Scientist: The target is the N-terminal Ras-GEF domain-containing protein from Cavia porcellus.

Target sequence: MFSCCFPKREGSGHKSWWREGVIRRLRADMLKELVDNLVPAHLRRDPFFVPAFLAIYRRFATTRQVLDLLFLRYQSFLPDSEEDEQNKSALSSILETWLLQYPGDFCQHPDMDNLKQIVAYAFLNLSDSDIILQACRLWAQ

Starting antibody Fv, numbered sequentially along each chain: VH: QVQLVQSGAEVKKPGASVKVSCKAFGYIFMGRRIHWVRQAPGQGLEWVGWIRPFKGQTNYAQKFQGRVTMTRDTSISTAYMELSRLRSDDTAVYYCARKKRYTNASDIWGQGTMVTVSS VL: DIQMTQSPSSVSASVGDRVTIACRASESVSTYLNWYQQRPGKAPQLLIYAADKLESGVPSRFSGSGSGTDFTLTINSLQPEDFATYYCQQTNKTPHTFGGGTKLEIK

Modelled complex:
């Protein structure tokens, strides 16, 4: 967790707009760094980072924001890269754990957009994973 | 039961083309790449290329580029390999094989299709 | 293309023996090396992937080791069904080249 704190709102005029812009950028940068570490942490077998992130991220981000950043980082894989096969494996494991342990993150009305996003991504990029089957089970509930 | 079932043996003349089929059973065909590997009589294994069933993307070994075409029909879970301008050194058993999850090894193999090119 | 050299090209052994087969790559393939067994008249079957990982359903008497350019397949306590040809394959770069094979024959 970043320790950056801003003082209470100050002064006059449009300085609060500028400060809110800076805070939003810092939060976005911090979120991106945390999300970018999910796959590497899994690959190095860190037993704490991924579980901790999935448990607490809702305090500072939406599920959509995390998914957007994660799928941007892994927007494609080189077909013959074994390194990317390892990245796919880690990503699939993280998503499977997320769907299993926090199904509420994907049961959002009205359109189940987060679940649809995972299914669309997995169909294109993780087609040999169990994620599509897990998503179908969750959808049927 | 997961399996790949290939079309029967073929005898061709030099200059002709052959199209071998590989039908998948027991798993989601769209989800796994299919590799093609050949084996000349008494010889070792030679990688020809792969196809991704979902979008039909392919990658061919340079040796076969321009002569091989890999396609699929997702409605019948079948992959195809066509080799054109055949010559006698194309005589081989042609195998299809399914890519294993999360590595480029092949975990399920078809029974093979003998293609004989005789002058 | 990455050249894969297997040795020996053939080996005679008896049931119960321990056999080691070597595979050498012309450049590093990291751990992206697979082993296949091919019985006469049959398709290859995956034994080992990623240098040392045993495929599901393969007996524990098979093991793989190595990284970079030098790899080995070891078969402990040979059984009658193990008399076959063995191929290594690198998957670090396309084309995914195979070794020339090692034929394991009954003595």
């Amino acid at each position: 967790m970043f320790s950056c704190c801003f003082p209470k709102r100050e002064g006059s005029g449009h300085k609060s707009w500028w400060r809110e812009g800076v805070i939003r950028r810092l939060r976005a940068d911090m979120l991106k760094e945390l999300v970018d570490n999910l796959v590497p942490a899994h690959l190095r077998r860190d037993p704490f980072f991924v579980p901790a992130f999935l448990a607490i991220y809702r305090r500072f981000a939406t599920t959509r924001q995390v998914l957007d950043l994660l799928f941007l980082r892994y927007q494609s894989f080189l077909p013959d890269s074994e390194e990317d096969e390892q990245n796919k494996s880690a990503l699939s494991s993280i998503l499977e754990t997320w769907l299993l342990q926090y199904p509420g993150d994907f049961c959002q009305h009205p359109d189940m957009d987060n679940l649809k996003q995972i299914v669309a991504y997995a169909f294109l990029n993780l087609s040999d994973s169990d994620i599509i089957l897990q998503a179908c089970r969750l959808w049927a509930q | 039961q997961v399996q790949l079932v290939q079309s029967g043996a073929e005898v061709k003349k030099p200059g002709a083309s052959v199209k071998v089929s590989c039908k998948a059973f027991g798993y989601i065909f769209m989800g796994r790449r299919i590799h093609w590997v050949r084996q000349a009589p008494g010889q070792g294994l030679e990688w020809v290329g792969w196809i991704r069933p979902f979008k039909g993307q392919t990658n061919y070994a340079q040796k076969f580029q321009g002569r091989v075409t890999m396609t699929r029909d997702t409605s019948i879970s079948t992959a195809y390999m066509e080799l054109s301008r055949l010559r006698s050194d194309d005589t081989a058993v042609y195998y299809c094989a399914r890519k294993k999850r999360y590595t480029n090894a092949s975990d399920i193999w078809g029974q093979g299709t003998m293609v004989t090119v005789s002058s | 293309d990455i050249q894969m050299t297997q040795s020996p090209s053939s080996v005679s052994a008896s049931v119960g023996d321990r056999v080691t087969i070597a595979c050498r790559a012309s450049e590093s393939v990291s751990t992206y090396l697979n082993w296949y067994q091919q019985r006469p008249g049959k398709a290859p079957q995956l034994l080992i992937y990623a240098a040392d990982k045993l495929e599901s359903g393969v007996p524990s008497r098979f093991s793989g080791s190595g990284s970079g350019t030098d790899f080995t397949l070891t078969i402990n306590s040979l059984q009658p069904e193990d008399f076959a040809t063995y191929y290594c394959q690198q998957t670090n770069k396309t084309p995914h080249t195979f070794g020339g094979g090692t034929k394991l024959e009954i003595k």

All structures and changes in binding here are predictions, not measurements.

What does heavy R101P/light Y32S do?

Colleague: It is expected to reduce affinity, so the start remains the current lead. Proline still touches target D128 but loses arginine's hydrogen bond to that backbone and its salt bridge with target D130. Light S32 still meets target E82, though light T91 loses its bond there. Neither replacement can be blamed alone.

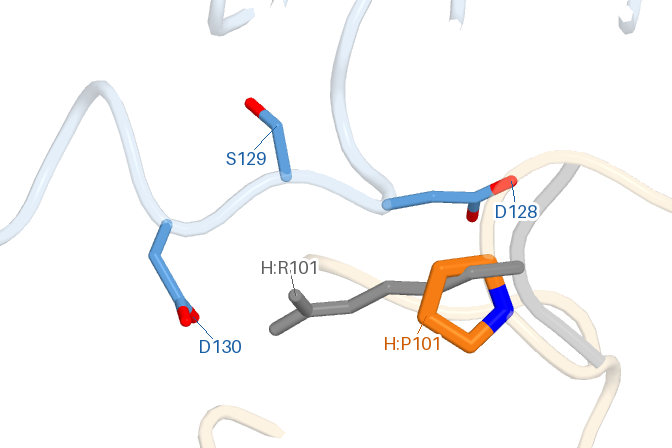
Heavy R101P near target D128, S129 and D130, with the old side chain gray, the new one orange and target residues blue. Only one of the repeated predictions is pictured each time, with dashes for its possible hydrogen bonds; the description keeps to bonds found in a majority of the models.

Scientist: What about heavy G31P?

Colleague: Predicted affinity is about unchanged, and glycine stays. Its backbone hydrogen bonds to target S127 and D128 give way to proline resting against D128, perhaps an even trade.

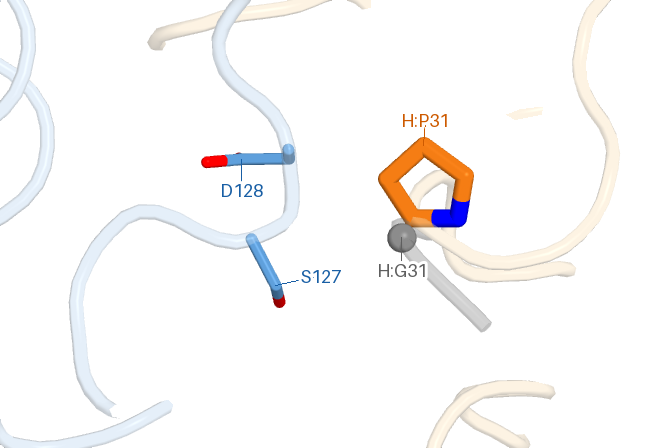
Heavy G31P beside target S127 and D128.

Scientist: And heavy G31R?

Colleague: That design is superior by the score and becomes the current lead. Arginine in this CDR-H1 position lies against target S127 and hydrogen-bonds to the backbone of target S129. Its reach along that loop may outweigh the glycine bonds it gives up.

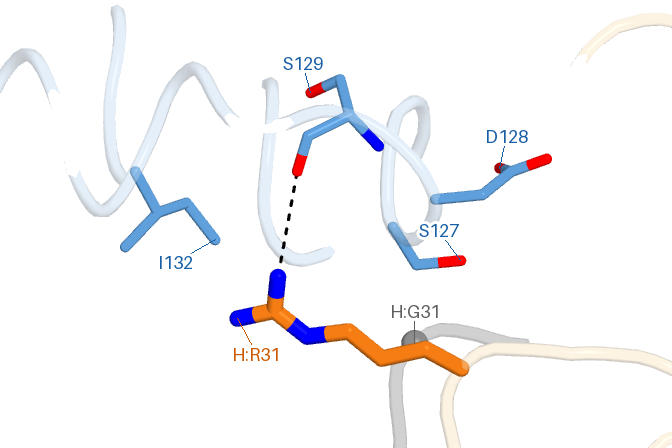
Heavy G31R with target S127, D128, S129 and I132.

Scientist: How does heavy Y102F fare in CDR-H3?

Colleague: It is expected to enhance affinity and is carried forward. Tyrosine contacts target K88 and S89 and hydrogen-bonds to S92. Phenylalanine loses that bond but fits against all three helix residues, plus target loop residues D128 and S129, adding a backbone bond to D128. Without the hydroxyl, the ring may settle better between helix and loop.

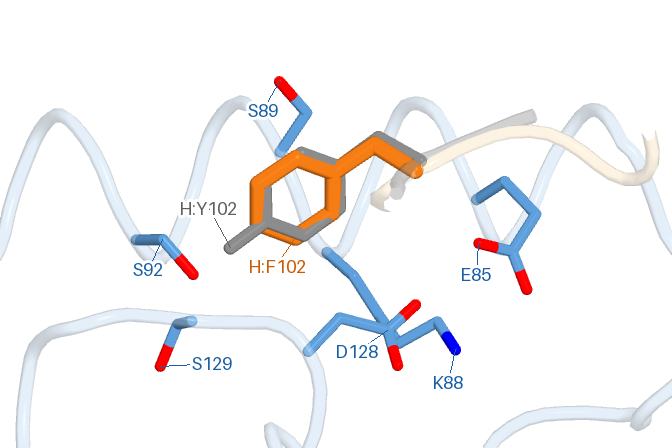
Heavy Y102F among target K88, S89, S92, D128 and S129.

Scientist: What happens with heavy F102L?

Colleague: It is far inferior by the score, so phenylalanine stays. The complex cannot be modelled reliably, leaving leucine's contacts unknown. Possibly a branched side chain cannot fill the space the flat ring occupies.

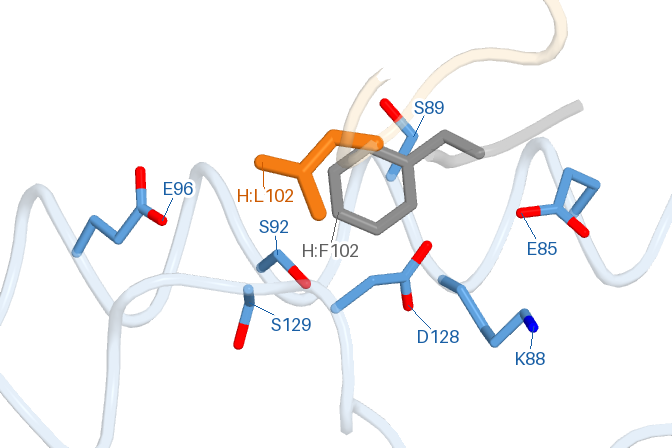
Heavy F102L near target K88, S89, S92 and D128.

Scientist: And heavy R31S?

Colleague: This is expected to reduce affinity, and the current lead stands. Arginine bonds to the backbone of target S127 and S129, whereas serine only grazes S127 and D128. It seems too short to hold that loop.

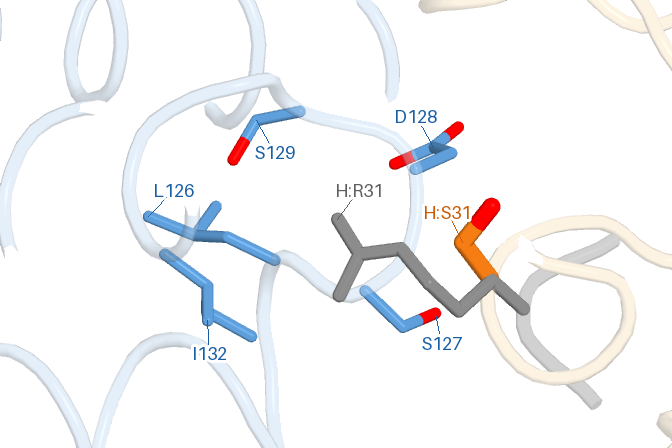
Heavy R31S beside target S127, D128 and S129.

Scientist: What comes of heavy N104F?

Colleague: By the score it is superior, making it the current lead. Asparagine contacts only target E82. Phenylalanine keeps the backbone bond there and spreads across target D80, S81, E82 and E85. The broader contact probably outweighs a lost salt bridge between heavy R33 and target D80. Even acidic residues offer carbon surface to a ring.

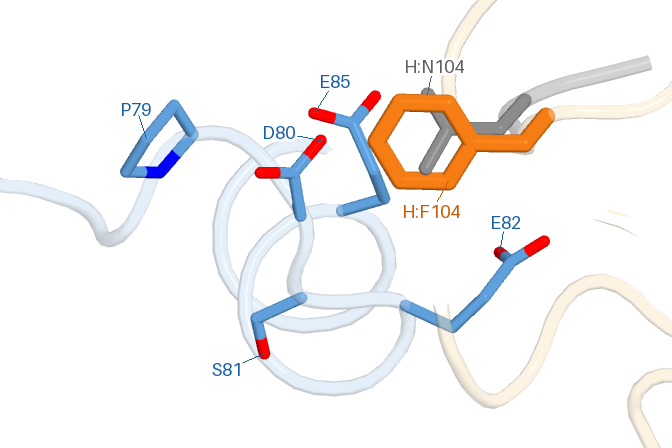
Heavy N104F with target D80, S81, E82 and E85.

Scientist: How about light S30K, in CDR-L1?

Colleague: It is about level by the score and is not kept. Serine has no stable contact, while lysine forms a salt bridge with target E83. An exposed ion pair may only just repay the cost of displacing water.

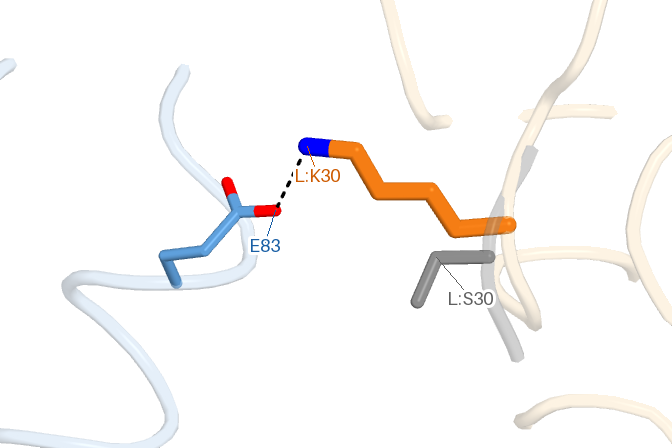
Light S30K near target E83.

Scientist: What does heavy F102N do?

Colleague: It is expected to reduce affinity sharply and is dropped. The ring's contacts with target K88, S89, D128 and S129 shrink to glancing ones along the helix, and heavy K99 loses its salt bridge with target D128. A small amide apparently cannot span helix and loop.

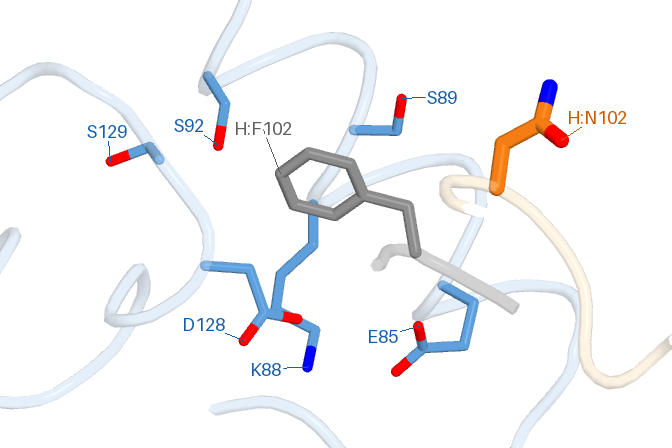
Heavy F102N among target E85, K88, S89 and D128.

Scientist: And heavy R31Y?

Colleague: That design is inferior by the score, so arginine remains. Tyrosine leans on target S127, but the backbone hydrogen bond to it disappears, suggesting that size alone is not enough here.

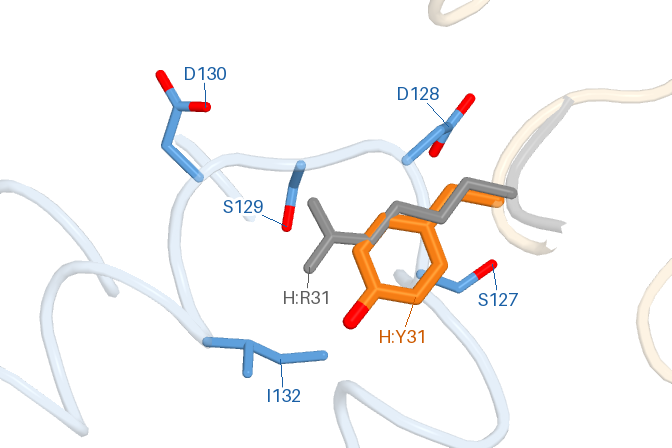
Heavy R31Y beside target S127, D128 and S129.

Scientist: In CDR-H2, what about heavy R52W?

Colleague: Expected affinity hardly moves, and the current lead is unchanged. Tryptophan removes a positive charge near target K88 but only brushes target S127, and heavy F104 loses contact with target S81. Any relief of repulsion may be offset by a poorer fit.

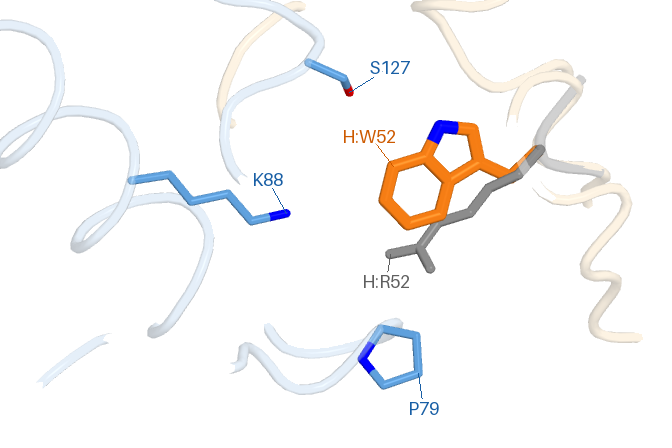
Heavy R52W with target P79, K88 and S127.

Scientist: How does light T91D fare?

Colleague: It is far inferior by the score and is set aside. Threonine in CDR-L3 touches and hydrogen-bonds to target E82. There is no trustworthy structure with aspartate, but repulsion between neighboring carboxylates is a plausible cause.

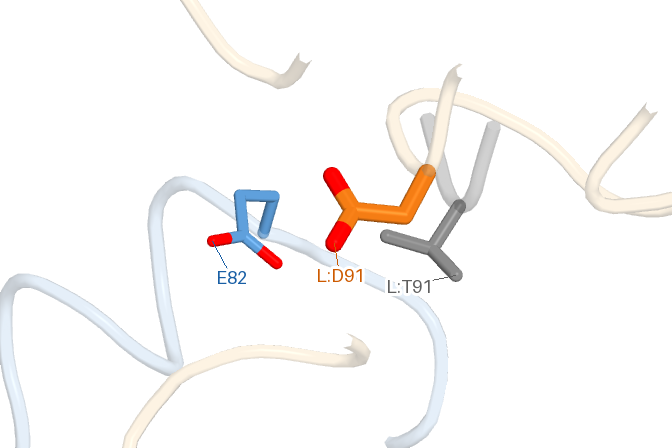
Light T91D near target E82.

Scientist: And heavy T103N?

Colleague: It is expected to reduce affinity, so threonine stays. Threonine's hydrogen bond to target E82 is lost, and asparagine only skims target E82 and E85. Although also polar, it probably holds its donor group in a less useful place.

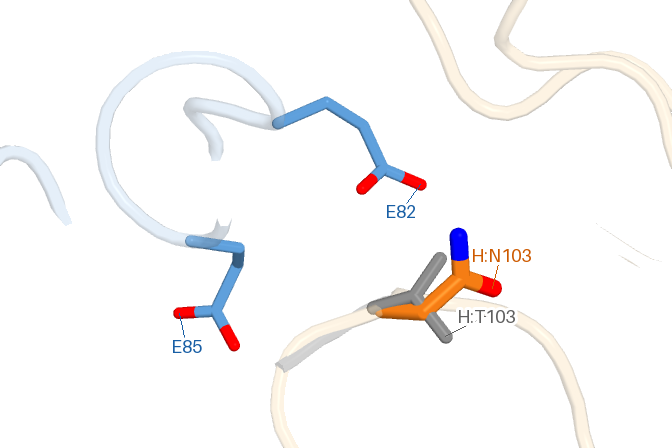
Heavy T103N beside target E82 and E85.

Scientist: What happens with heavy R52D/R101E?

Colleague: The pair is expected to enhance affinity and becomes the current lead. Aspartate makes no lasting contact but removes the positive charge beside target K88. Glutamate still touches target D128, though the bond to that backbone and the salt bridge with target D130 are gone. Heavy F102 also gains contact with target S92. Less repulsion near K88 may help, but tryptophan removed that arginine without a gain, and neither replacement is tested alone.

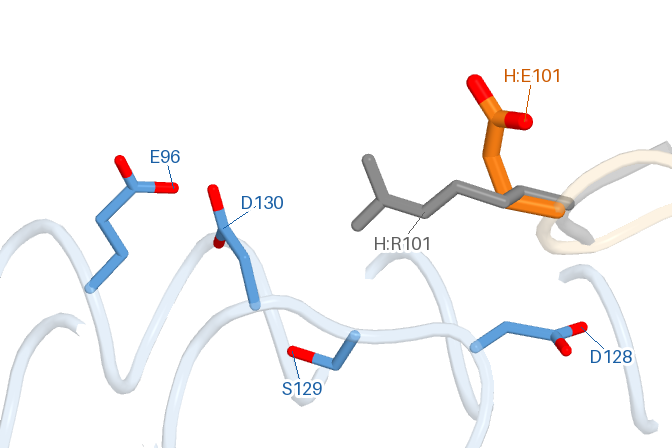
Heavy R101E with target E96, D128, S129 and D130.

Scientist: What about heavy F102Y/F104S?

Colleague: By the score it is far inferior, and both phenylalanines stay. Tyrosine keeps most contacts and adds hydrogen bonds to target S92 and S129. Serine bonds to target E82 but gives up the ring's spread over D80, S81, E82 and E85. Extra hydrogen bonds seem not to make up for lost packing, though the two effects cannot be separated.

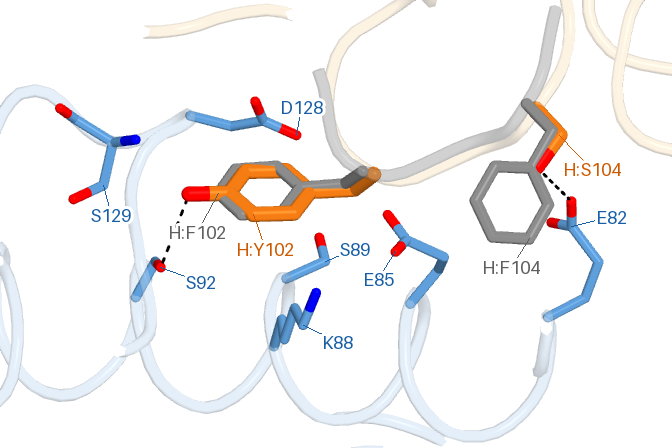
Heavy F102Y/F104S among target E82, E85, K88, S92 and D128.

Scientist: And heavy F102H?

Colleague: It is expected to reduce affinity greatly, so the current lead holds. Of phenylalanine's contacts, histidine retains only target S89, and heavy R31 loses its backbone bond to target S127. This ring is probably too small and polar for the site.

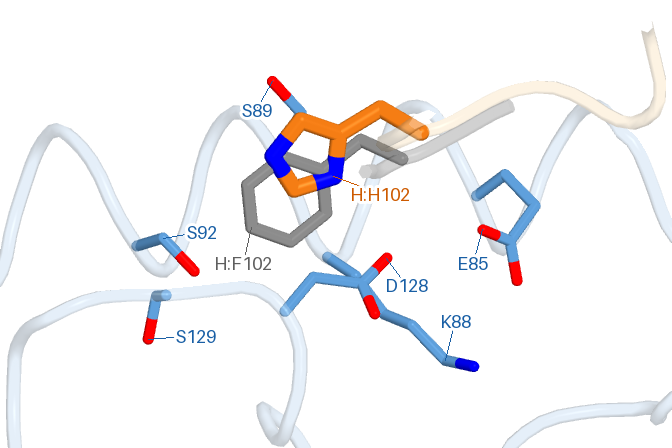
Heavy F102H near target K88, S89, S92 and D128.

Scientist: What does heavy R33M do?

Colleague: That design is far inferior by the score and is not kept. Arginine rests against target P79 and hydrogen-bonds to its backbone, while methionine scarcely reaches it. Heavy W50 also loses its bond to target D80. Methionine's side chain has no donor, which may loosen this whole patch.

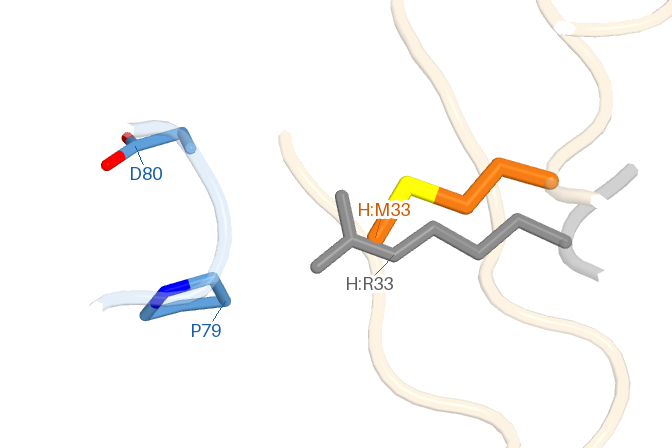
Heavy R33M beside target P79 and D80.

Scientist: Which design is best overall?

Colleague: The one carrying heavy G31R/R52D/R101E/Y102F/N104F, with the light chain unchanged. It is far superior to the start by the score, and its interface is predicted with confidence.

Its sequence: VH: QVQLVQSGAEVKKPGASVKVSCKAFGYIFMRRRIHWVRQAPGQGLEWVGWIDPFKGQTNYAQKFQGRVTMTRDTSISTAYMELSRLRSDDTAVYYCARKKEFTFASDIWGQGTMVTVSS VL: DIQMTQSPSSVSASVGDRVTIACRASESVSTYLNWYQQRPGKAPQLLIYAADKLESGVPSRFSGSGSGTDFTLTINSLQPEDFATYYCQQTNKTPHTFGGGTKLEIK

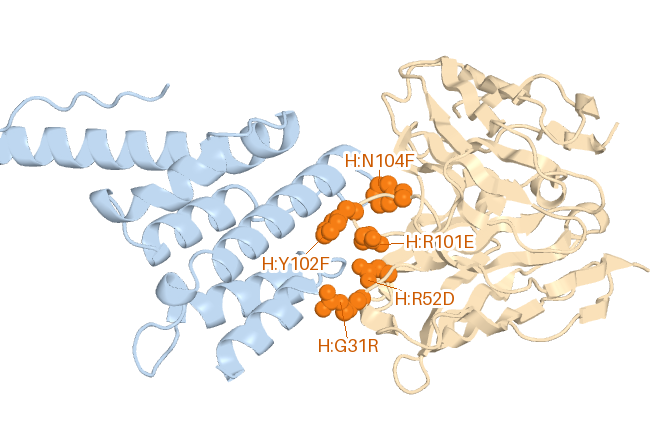
The whole final complex, with the target pale blue, the binder pale orange and side chains that differ from the start as orange spheres.

Scientist: So what does this target want from a binder?

Colleague: The predictions favor phenylalanine at heavy 102, between the target's K88 helix and D128 loop, and at heavy 104, over target D80 to E85. They favor arginines at heavy 31 and 33 for bonding to target backbone, and threonines at heavy 103 and light 91 for bonding to target E82. Heavy K99 pairs with target E85 and D128, and heavy W50 and N59 bond to target D80, though these binder positions are never varied. Acidic residues at heavy 52 and 101 are favored as a pair.

They disfavor leucine, asparagine or histidine at heavy 102, serine or tyrosine at heavy 31, methionine at heavy 33, asparagine at heavy 103, and aspartate at light 91, next to target E82.